Biochemist: How does a binder grip a surface that mixes lysines with greasy side chains, many of them on loops? That is the problem posed by this SUI1 domain-containing protein from unclassified Candidatus Omnitrophota.

The target sequence is: MIDIPDTIFSKNEKGECLCFKCRQPVDICVCPSFDPNKPKVDLYRPVLKVDKECRKGKVVVLIEGLPDDKVYLKELAKKLKIKTGSGGTYFIIDNQGVIEIQGEKKEIIKEVLRSEGLTIN

The starting minibinder is: QSLEDMSIDELKELYEIIEELEDMWFMLMMNTSENDPEFKRISRWENFYMYKGFEILDVIKRKLQ

Co-folded model of the target and the binder:
């Protein structure tokens, strides 16, 4: 196991870690969320499924058939969290991305996915 | 030790560790209400580690050229 070298973190005189992009302390950084190069999303037709049965009475929406790309999935999940106001997560199964969002928020989720260029039925 | 002094194999190991840290902050953020006073701080730390990961990948790409 490699030790994490302290020199990979830029720090100010107080020892506070600095943002790579703006060079301000992390606690006051206002840089936007990362905006990665998107996968070719026109190749993907995700399917939304509502799962009501096994979640202790909670409803979740599953978004299946997304790109198998962790950065893309994390950024999309963050946007969905903000737009729906709901918690969620992502995972990769059988080389496909899946996002899970709590609550019966199917229509808001579709709007976000369409704005991201995905083809939704 | 700066990123430029590290071998590609060392950088790959470091990237995995940094990504694990970013993933922990990401999961914390996803389970924190947007109204929680800590939410913005959590989001900034998640973003910090994500950018560090991409910095490491950029170094790997340059060494492979």
């Amino acid at each position: 196991m490699i030790d994490i070298p302290d020199t990979i973190f830029s720090k100010n005189e107080k020892g506070e870690c600095l943002c790579f992009k703006c060079r301000q302390p992390v606690d006051i950084c206002v840089c936007p969320s990362f905006d990665p190069n998107k996968p070719k999303v026109d190749l993907y037709r995700p399917v939304l499924k509502v799962d009501k049965e096994c979640r202790k009475g909670k409803v979740v929406v599953l978004i299946e058939g997304l790109p198998d790309d962790k950065v893309y999935l994390k950024e999309l999940a963050k946007k969905l969290k903000i737009k729906t106001g709901s918690g969620g997560t992502y995972f990769i199964i059988d080389n496909q991305g899946v996002i899970e969002i709590q609550g019966e928020k199917k229509e808001i989720i579709k709007e976000v996915l369409r704005s991201e260029g995905l083809t939704i039925n | 030790q700066s990123l430029e002094d590290m071998s590609i194999d060392e950088l790959k190991e470091l990237y995995e560790i940094i990504e694990e840290l970013e993933d922990m902050w990401f999961m914390l953020m996803m389970n924190t209400s947007e109204n929680d006073p800590e939410f913005k701080r959590i989001s900034r730390w998640e973003n910090f580690y994500m950018y560090k990961g991409f910095e490491i990948l950029d170094v790997i790409k340059r060494k492979l050229q």

Structural biologist: It has to accommodate charges while burying nonpolar surface. Nothing here is assayed; all structures and effects on binding are computed predictions.

Biochemist: Is it true that F26R with E55D would leave binding unaffected?

Structural biologist: No, predicted binding drops sharply. In the binder's first helix, Phe26 lies against target Lys74, Ala77, Lys78 and Tyr90; in its second, Glu55 touches target Phe20. The variant has no reliable placement. Arginine may repel those lysines, but either edit could contribute.

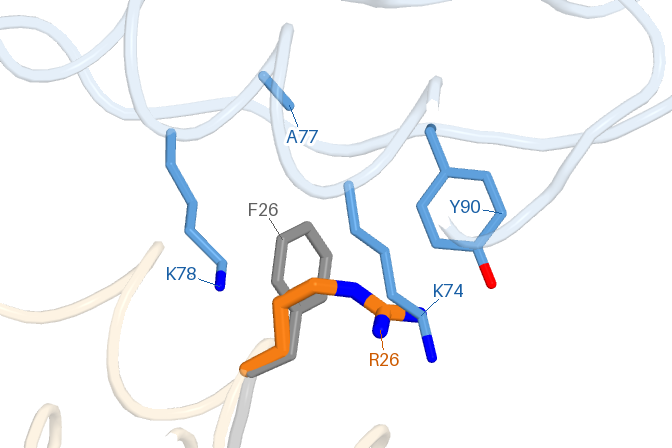
F26R overlaid on the earlier pose, old side chain gray and new orange, with target Lys74, Ala77, Lys78 and Tyr90 in blue. These views use one predicted model apiece and draw its polar contacts as dashes; the text counts only contacts that most of the models share.

Biochemist: Will M29I, F39Y and K52N let the binder engage more strongly?

Structural biologist: No, less strongly, the model says. Originally Met29 meets target Lys78, Phe39 covers target Lys81 and Ile82, and Lys52 touches target Phe9 while hydrogen-bonding to Ile8's backbone. Without a trustworthy new pose, the cause stays unclear.

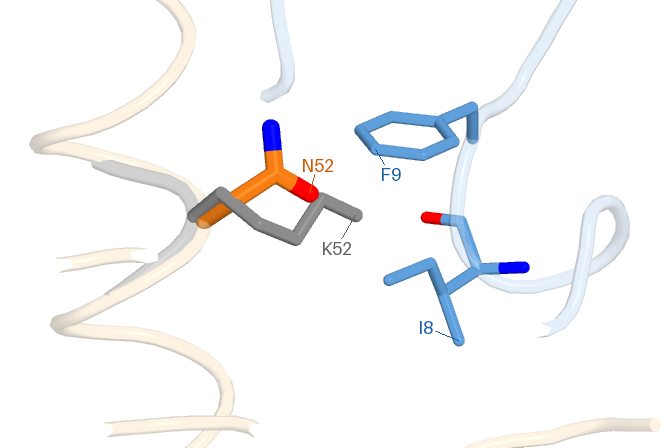
K52N overlaid on the earlier pose, beside target Ile8 and Phe9.

Biochemist: Should N47Y be avoided?

Structural biologist: Yes, predicted binding drops. Asn47, in the second helix, hydrogen-bonds to the backbone of target Pro32 and Phe34. Tyrosine instead reaches target Ser33 and Glu75, while binder Glu46 loses its salt bridge to target Lys78, apparently a poor trade.

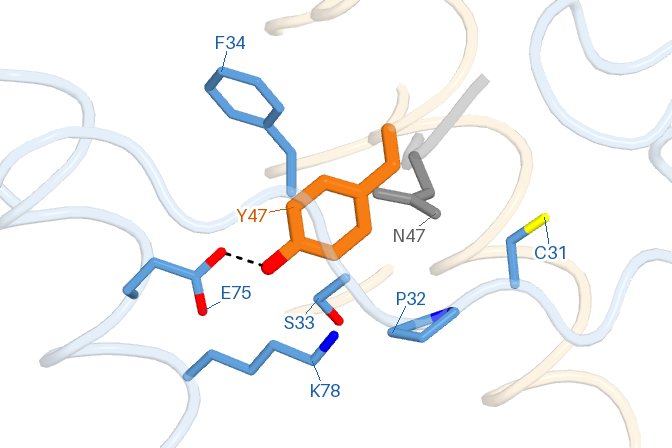
N47Y near target Pro32, Ser33, Phe34 and Glu75.

Biochemist: Is the effect of M30Y on affinity positive, negative, or null?

Structural biologist: Negative, as modelled. Met30, in the first helix, nestles among target Ala77, Lys81 and Gly88. Tyrosine rests on target Ile82 instead, and the binder shifts. A rigid ring probably cannot fit where flexible methionine does.

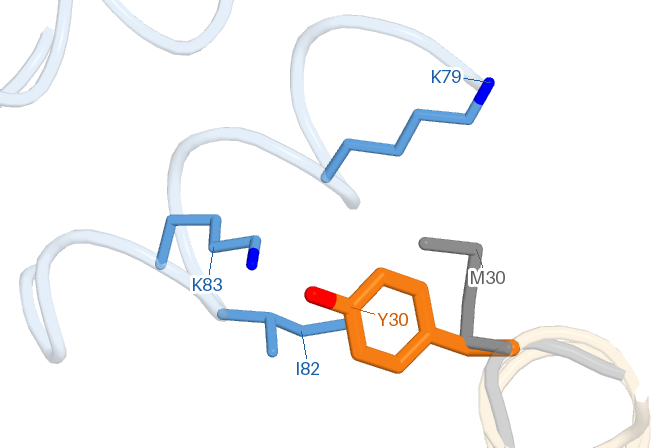
M30Y in the new pose, near target Lys79, Ile82 and Lys83.

Biochemist: If we swap in Y49R, does the binder hold on any differently?

Structural biologist: Yes, its predicted hold weakens. Tyr49, in the second helix, leans on target Phe9, whereas arginine finds no lasting partner. Binder Leu3 also leaves target Ile8, so lost nonpolar packing is a plausible cause.

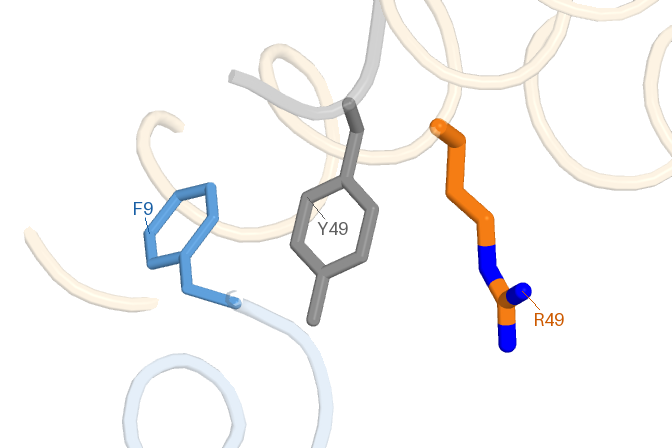
Y49R beside target Phe9.

Biochemist: Is the variant with L21I and R44S a stronger binder?

Structural biologist: Yes, it is predicted stronger, and becomes the best design so far. Ile21 only grazes target Ile4, where leucine sits snugly. Ser44 keeps arginine's contact with target Val26 and hydrogen bond to Cys29's backbone, but drops the one to Asp27. Binder Glu13 gains hydrogen bonds to the backbone of target Met1 and Ile2. Neither edit can be credited alone.

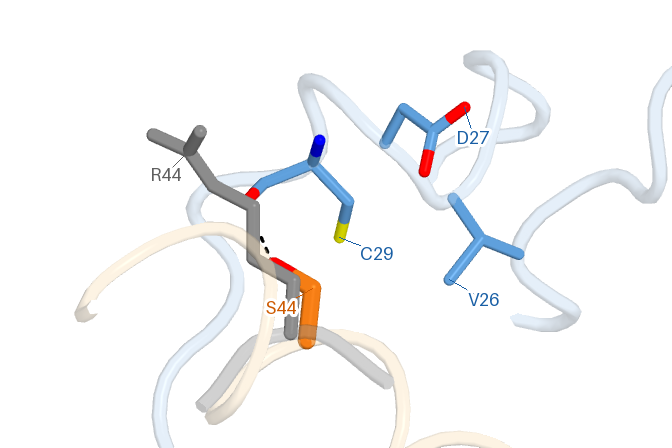
R44S beside target Val26, Asp27 and Cys29.

Biochemist: On that new background, would N47S leave binding unaffected?

Structural biologist: No, computed binding falls. Here Asn47 rests against target Ser33, while serine merely brushes target Lys78. Since larger and smaller replacements both lose, asparagine's reach and polarity may suit this spot.

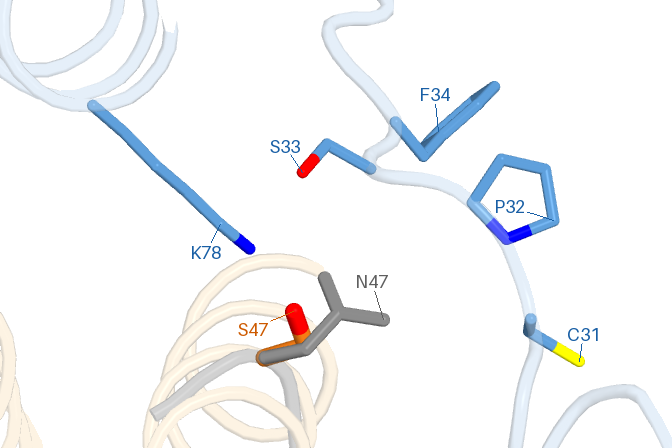
N47S near target Ser33, Phe34 and Lys78.

Biochemist: Will M30Y, S44K and F54Q make it engage more strongly?

Structural biologist: No, far less strongly in the prediction, with no dependable pose. This step repeats the unfavorable tyrosine, replaces the serine beside target Val26, and removes the Phe54 ring from target Pro36 and Val71. Their separate costs are unknown.

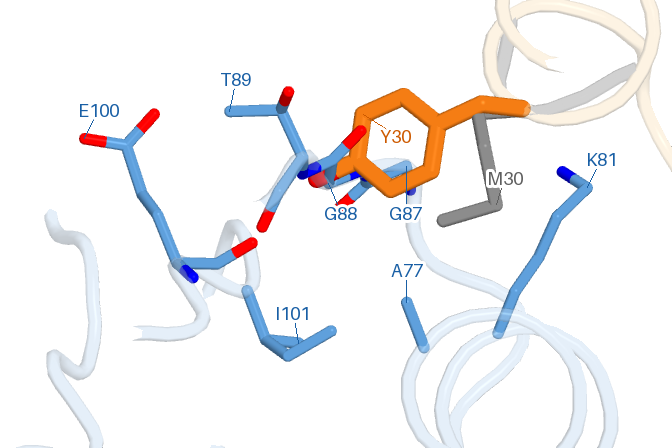
M30Y overlaid on the earlier pose, near target Ala77, Lys81 and Gly88.

Biochemist: Should R41I be avoided?

Structural biologist: Yes, expected binding drops. Arg41, in the second helix, forms a salt bridge with target Asp27, and isoleucine makes no stable contact. That charge pair may help in this pose, though binder Glu13 also loses target Met1.

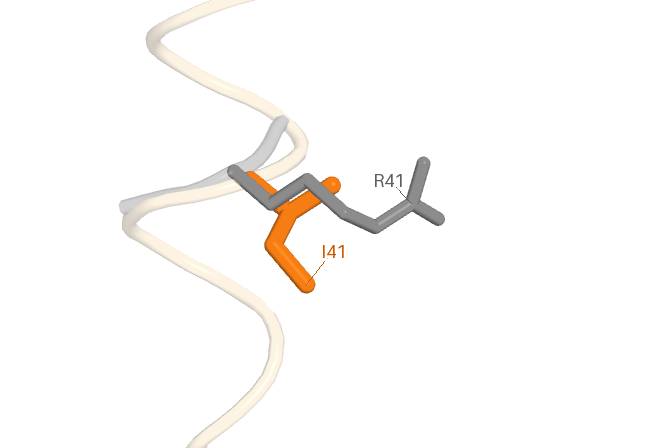
R41I in the new pose, with no target residue close enough to draw.

Biochemist: Is the combined effect of E13K, E34K and S44R positive, negative, or null?

Structural biologist: Strongly negative, by prediction. Beforehand, Glu13 holds target Met1 and Ile2, Glu34 touches target Ile82, and Ser44 meets target Val26 and Cys29. Afterwards no convincing pose emerges. So much added positive charge may suit a lysine-rich target badly.

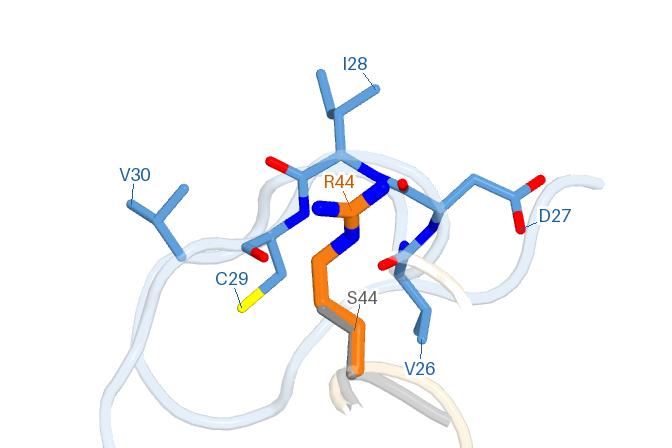
S44R overlaid on the earlier pose, near target Val26, Asp27 and Cys29.

Biochemist: With E34L swapped in, does the binder hold on differently?

Structural biologist: Yes, it is predicted to hold better, so the edit joins the best design so far. From the loop between the helices, glutamate touches only target Ile82; leucine also covers Lys81 and Gly85. Better nonpolar burial seemingly outweighs binder Glu13's lost hydrogen bonds.

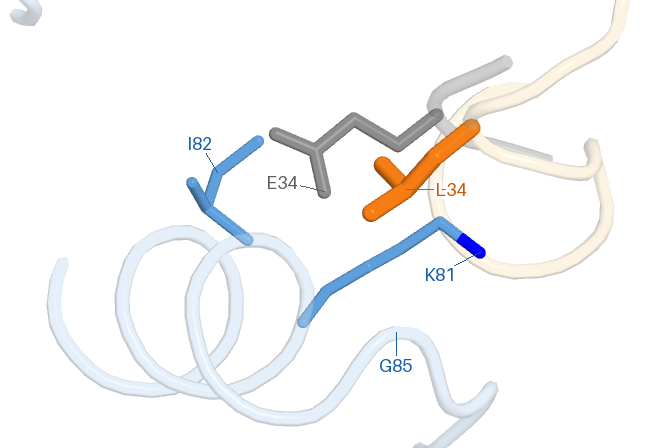
E34L beside target Lys81, Ile82 and Gly85.

Biochemist: Is the variant with M30L and W45H stronger?

Structural biologist: No, it is modelled as much weaker. Leu30 retains target Ala77 and Lys81 but loses methionine's contacts with Lys78 and Gly88. His45 keeps none of tryptophan's hold on target Cys17, Val26 and Asp27. The pose shifts, and both helices lose packing, so either edit could be responsible.

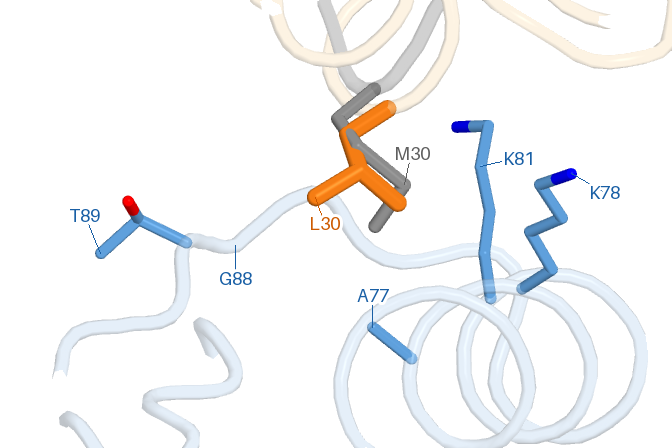
M30L in the new pose, near target Ala77, Lys78, Lys81 and Gly88.

Biochemist: Is it true that M50R would leave binding unaffected?

Structural biologist: No, predicted binding falls steeply. Met50, in the second helix, covers target Phe34 and Val71. Arginine gains a hydrogen bond to target Ser33 and a salt bridge to Glu75, but sits near the target's positive Lys78. Those bonds probably cannot repay the repulsion and lost packing.

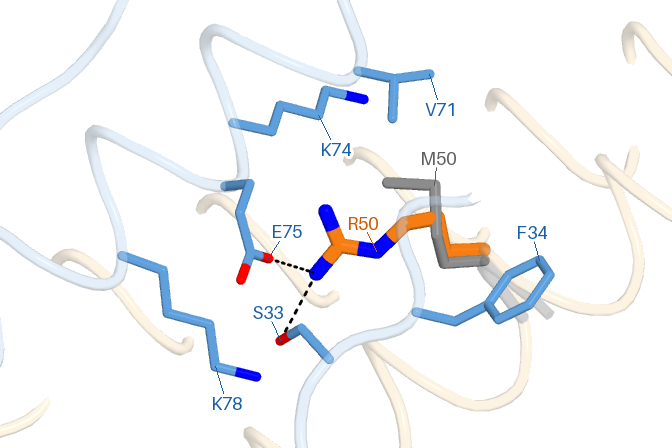
M50R among target Ser33, Phe34, Val71, Glu75 and Lys78.

Biochemist: Will L3I, M30D and W45V strengthen engagement?

Structural biologist: No, it is computed to weaken greatly, leaving no credible pose. The edits disturb Leu3 on target Ile8, Met30 by target Ala77, and Trp45 on target Cys17 and Val26. Burying aspartate's charge could be costly, though this step doesn't isolate it.

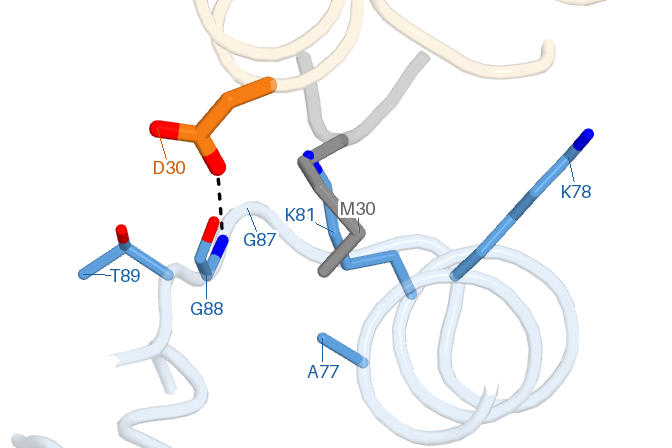
M30D near target Ala77, Lys78, Lys81 and Gly88.

Biochemist: Should K40Y with F48W be avoided?

Structural biologist: Not necessarily; the pair is predicted neutral, and isn't kept. Binder position 40 hardly reaches the target either way, and Trp48 covers target Phe9 and Val26 as phenylalanine does. The larger ring finds no new partner.

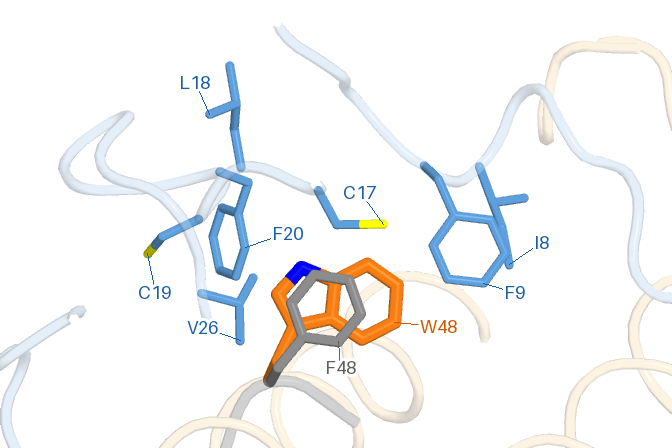
F48W near target Phe9, Cys17 and Val26.

Biochemist: Is F26H positive, negative, or null for affinity?

Structural biologist: Very negative in the model, and the binder's placement becomes uncertain. Smaller, more polar histidine presumably cannot replace phenylalanine against target Ala77, Tyr90 and the hydrocarbon stems of Lys74 and Lys78.

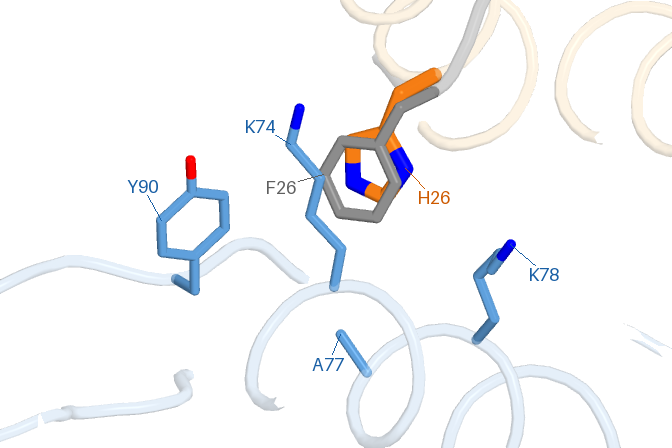
F26H overlaid on the earlier pose, among target Lys74, Ala77, Lys78 and Tyr90.

Biochemist: If we swap in F26L and E55D, does the hold change?

Structural biologist: Yes, the predicted hold loosens. Leu26 keeps target Lys74, Lys78 and Tyr90 but misses Ala77, and neither acid at binder position 55 has a steady partner here. The loss is milder than with histidine, suggesting that nonpolar character preserves part of phenylalanine's role.

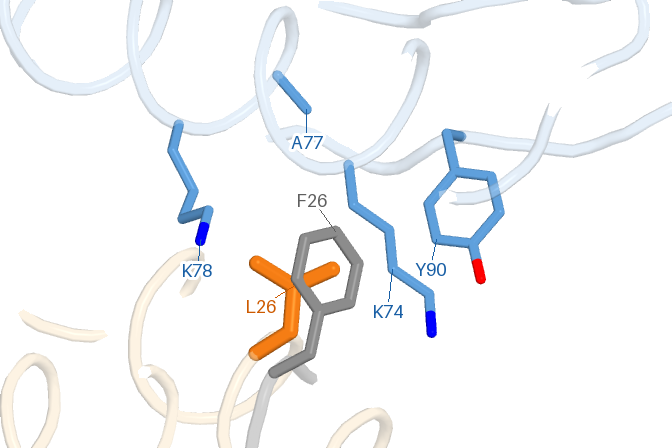
F26L among target Lys74, Ala77, Lys78 and Tyr90.

Biochemist: Is the variant with M27V, R41V and F48Y a stronger binder?

Structural biologist: Yes, stronger by prediction, and all three edits are kept. Tyr48 trades phenylalanine's packing against target Phe9 and Val26 for contact with Cys17 and a hydrogen bond to Asp6, which its hydroxyl makes possible. The valines find no regular partners, giving up Met27's slight touch on target Thr89 and Arg41's contact with target Asp27. The pose shifts, bringing binder Leu3 and Ile18 onto target Phe9. That rearrangement may offset losing the arginine, but no edit earns sole credit.

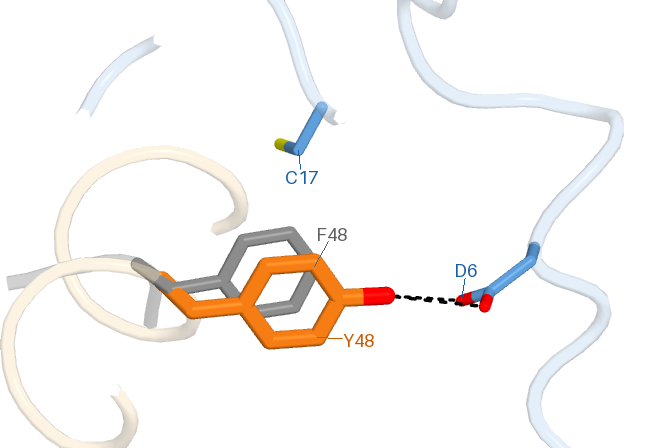
F48Y in the new pose, beside target Asp6 and Cys17.

Biochemist: Would L3F leave binding unaffected?

Structural biologist: No, expected binding drops. Leu3, in the binder's opening loop, lies against target Ile8 and Phe9; phenylalanine moves to Pro5. The binder shifts, its Ile17 leaving target Ile2 and Ile4, and its Ile18 leaving target Phe9. The ring may be too bulky for that cluster.

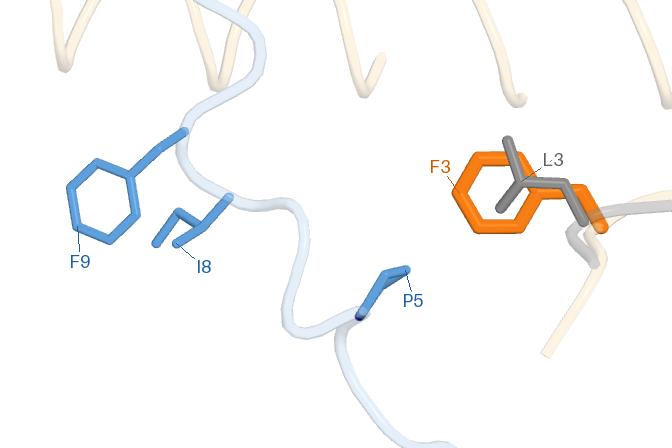
L3F near target Pro5, Ile8 and Phe9.

Biochemist: Which design is best overall?

Structural biologist: The one carrying L21I, M27V, E34L, R41V, R44S and F48Y. It is predicted to bind far better than the start, with a confidently modelled interface.

Its sequence is: QSLEDMSIDELKELYEIIEEIEDMWFVLMMNTSLNDPEFKVISSWENYYMYKGFEILDVIKRKLQ

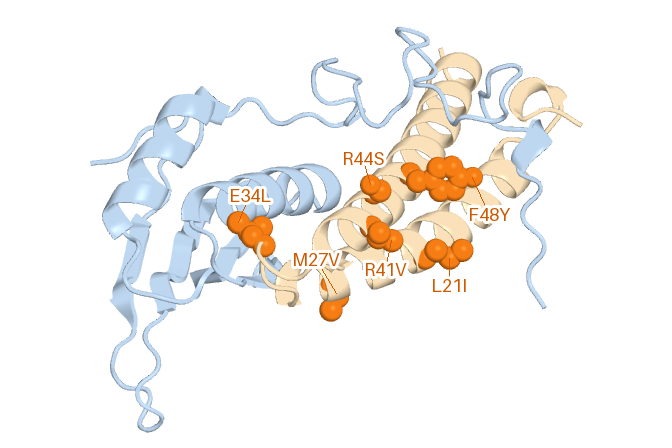
The final complex, target pale blue and binder pale orange, with side chains that differ from the start as orange spheres.

Biochemist: So what does this target want from a binder?

Structural biologist: The predictions favor nonpolar packing along the target's lysine-rich helix: phenylalanine at binder position 26, flexible methionine at 30 and 50, and leucine at 34, the only gain traced to a single edit. Around them, binder Glu19, Glu22, Asp23 and Glu46 pair with the lysine charges, though no step tests these acids.

On the target's loops, the models favor binder Leu3 against Ile8 and Phe9, and asparagine at binder position 47. Binder Tyr51 and Phe54 add aromatic packing, while Ser44 and Tyr48 are supported only within combinations. Binder Trp45 and Tyr49 seem worth keeping, although their contacts belong to earlier poses.

The predictions disfavor polar replacements at 26, bulky rings at 3 or 30, and arginine in place of the packing side chains at 49 or 50, even when it brings a new salt bridge.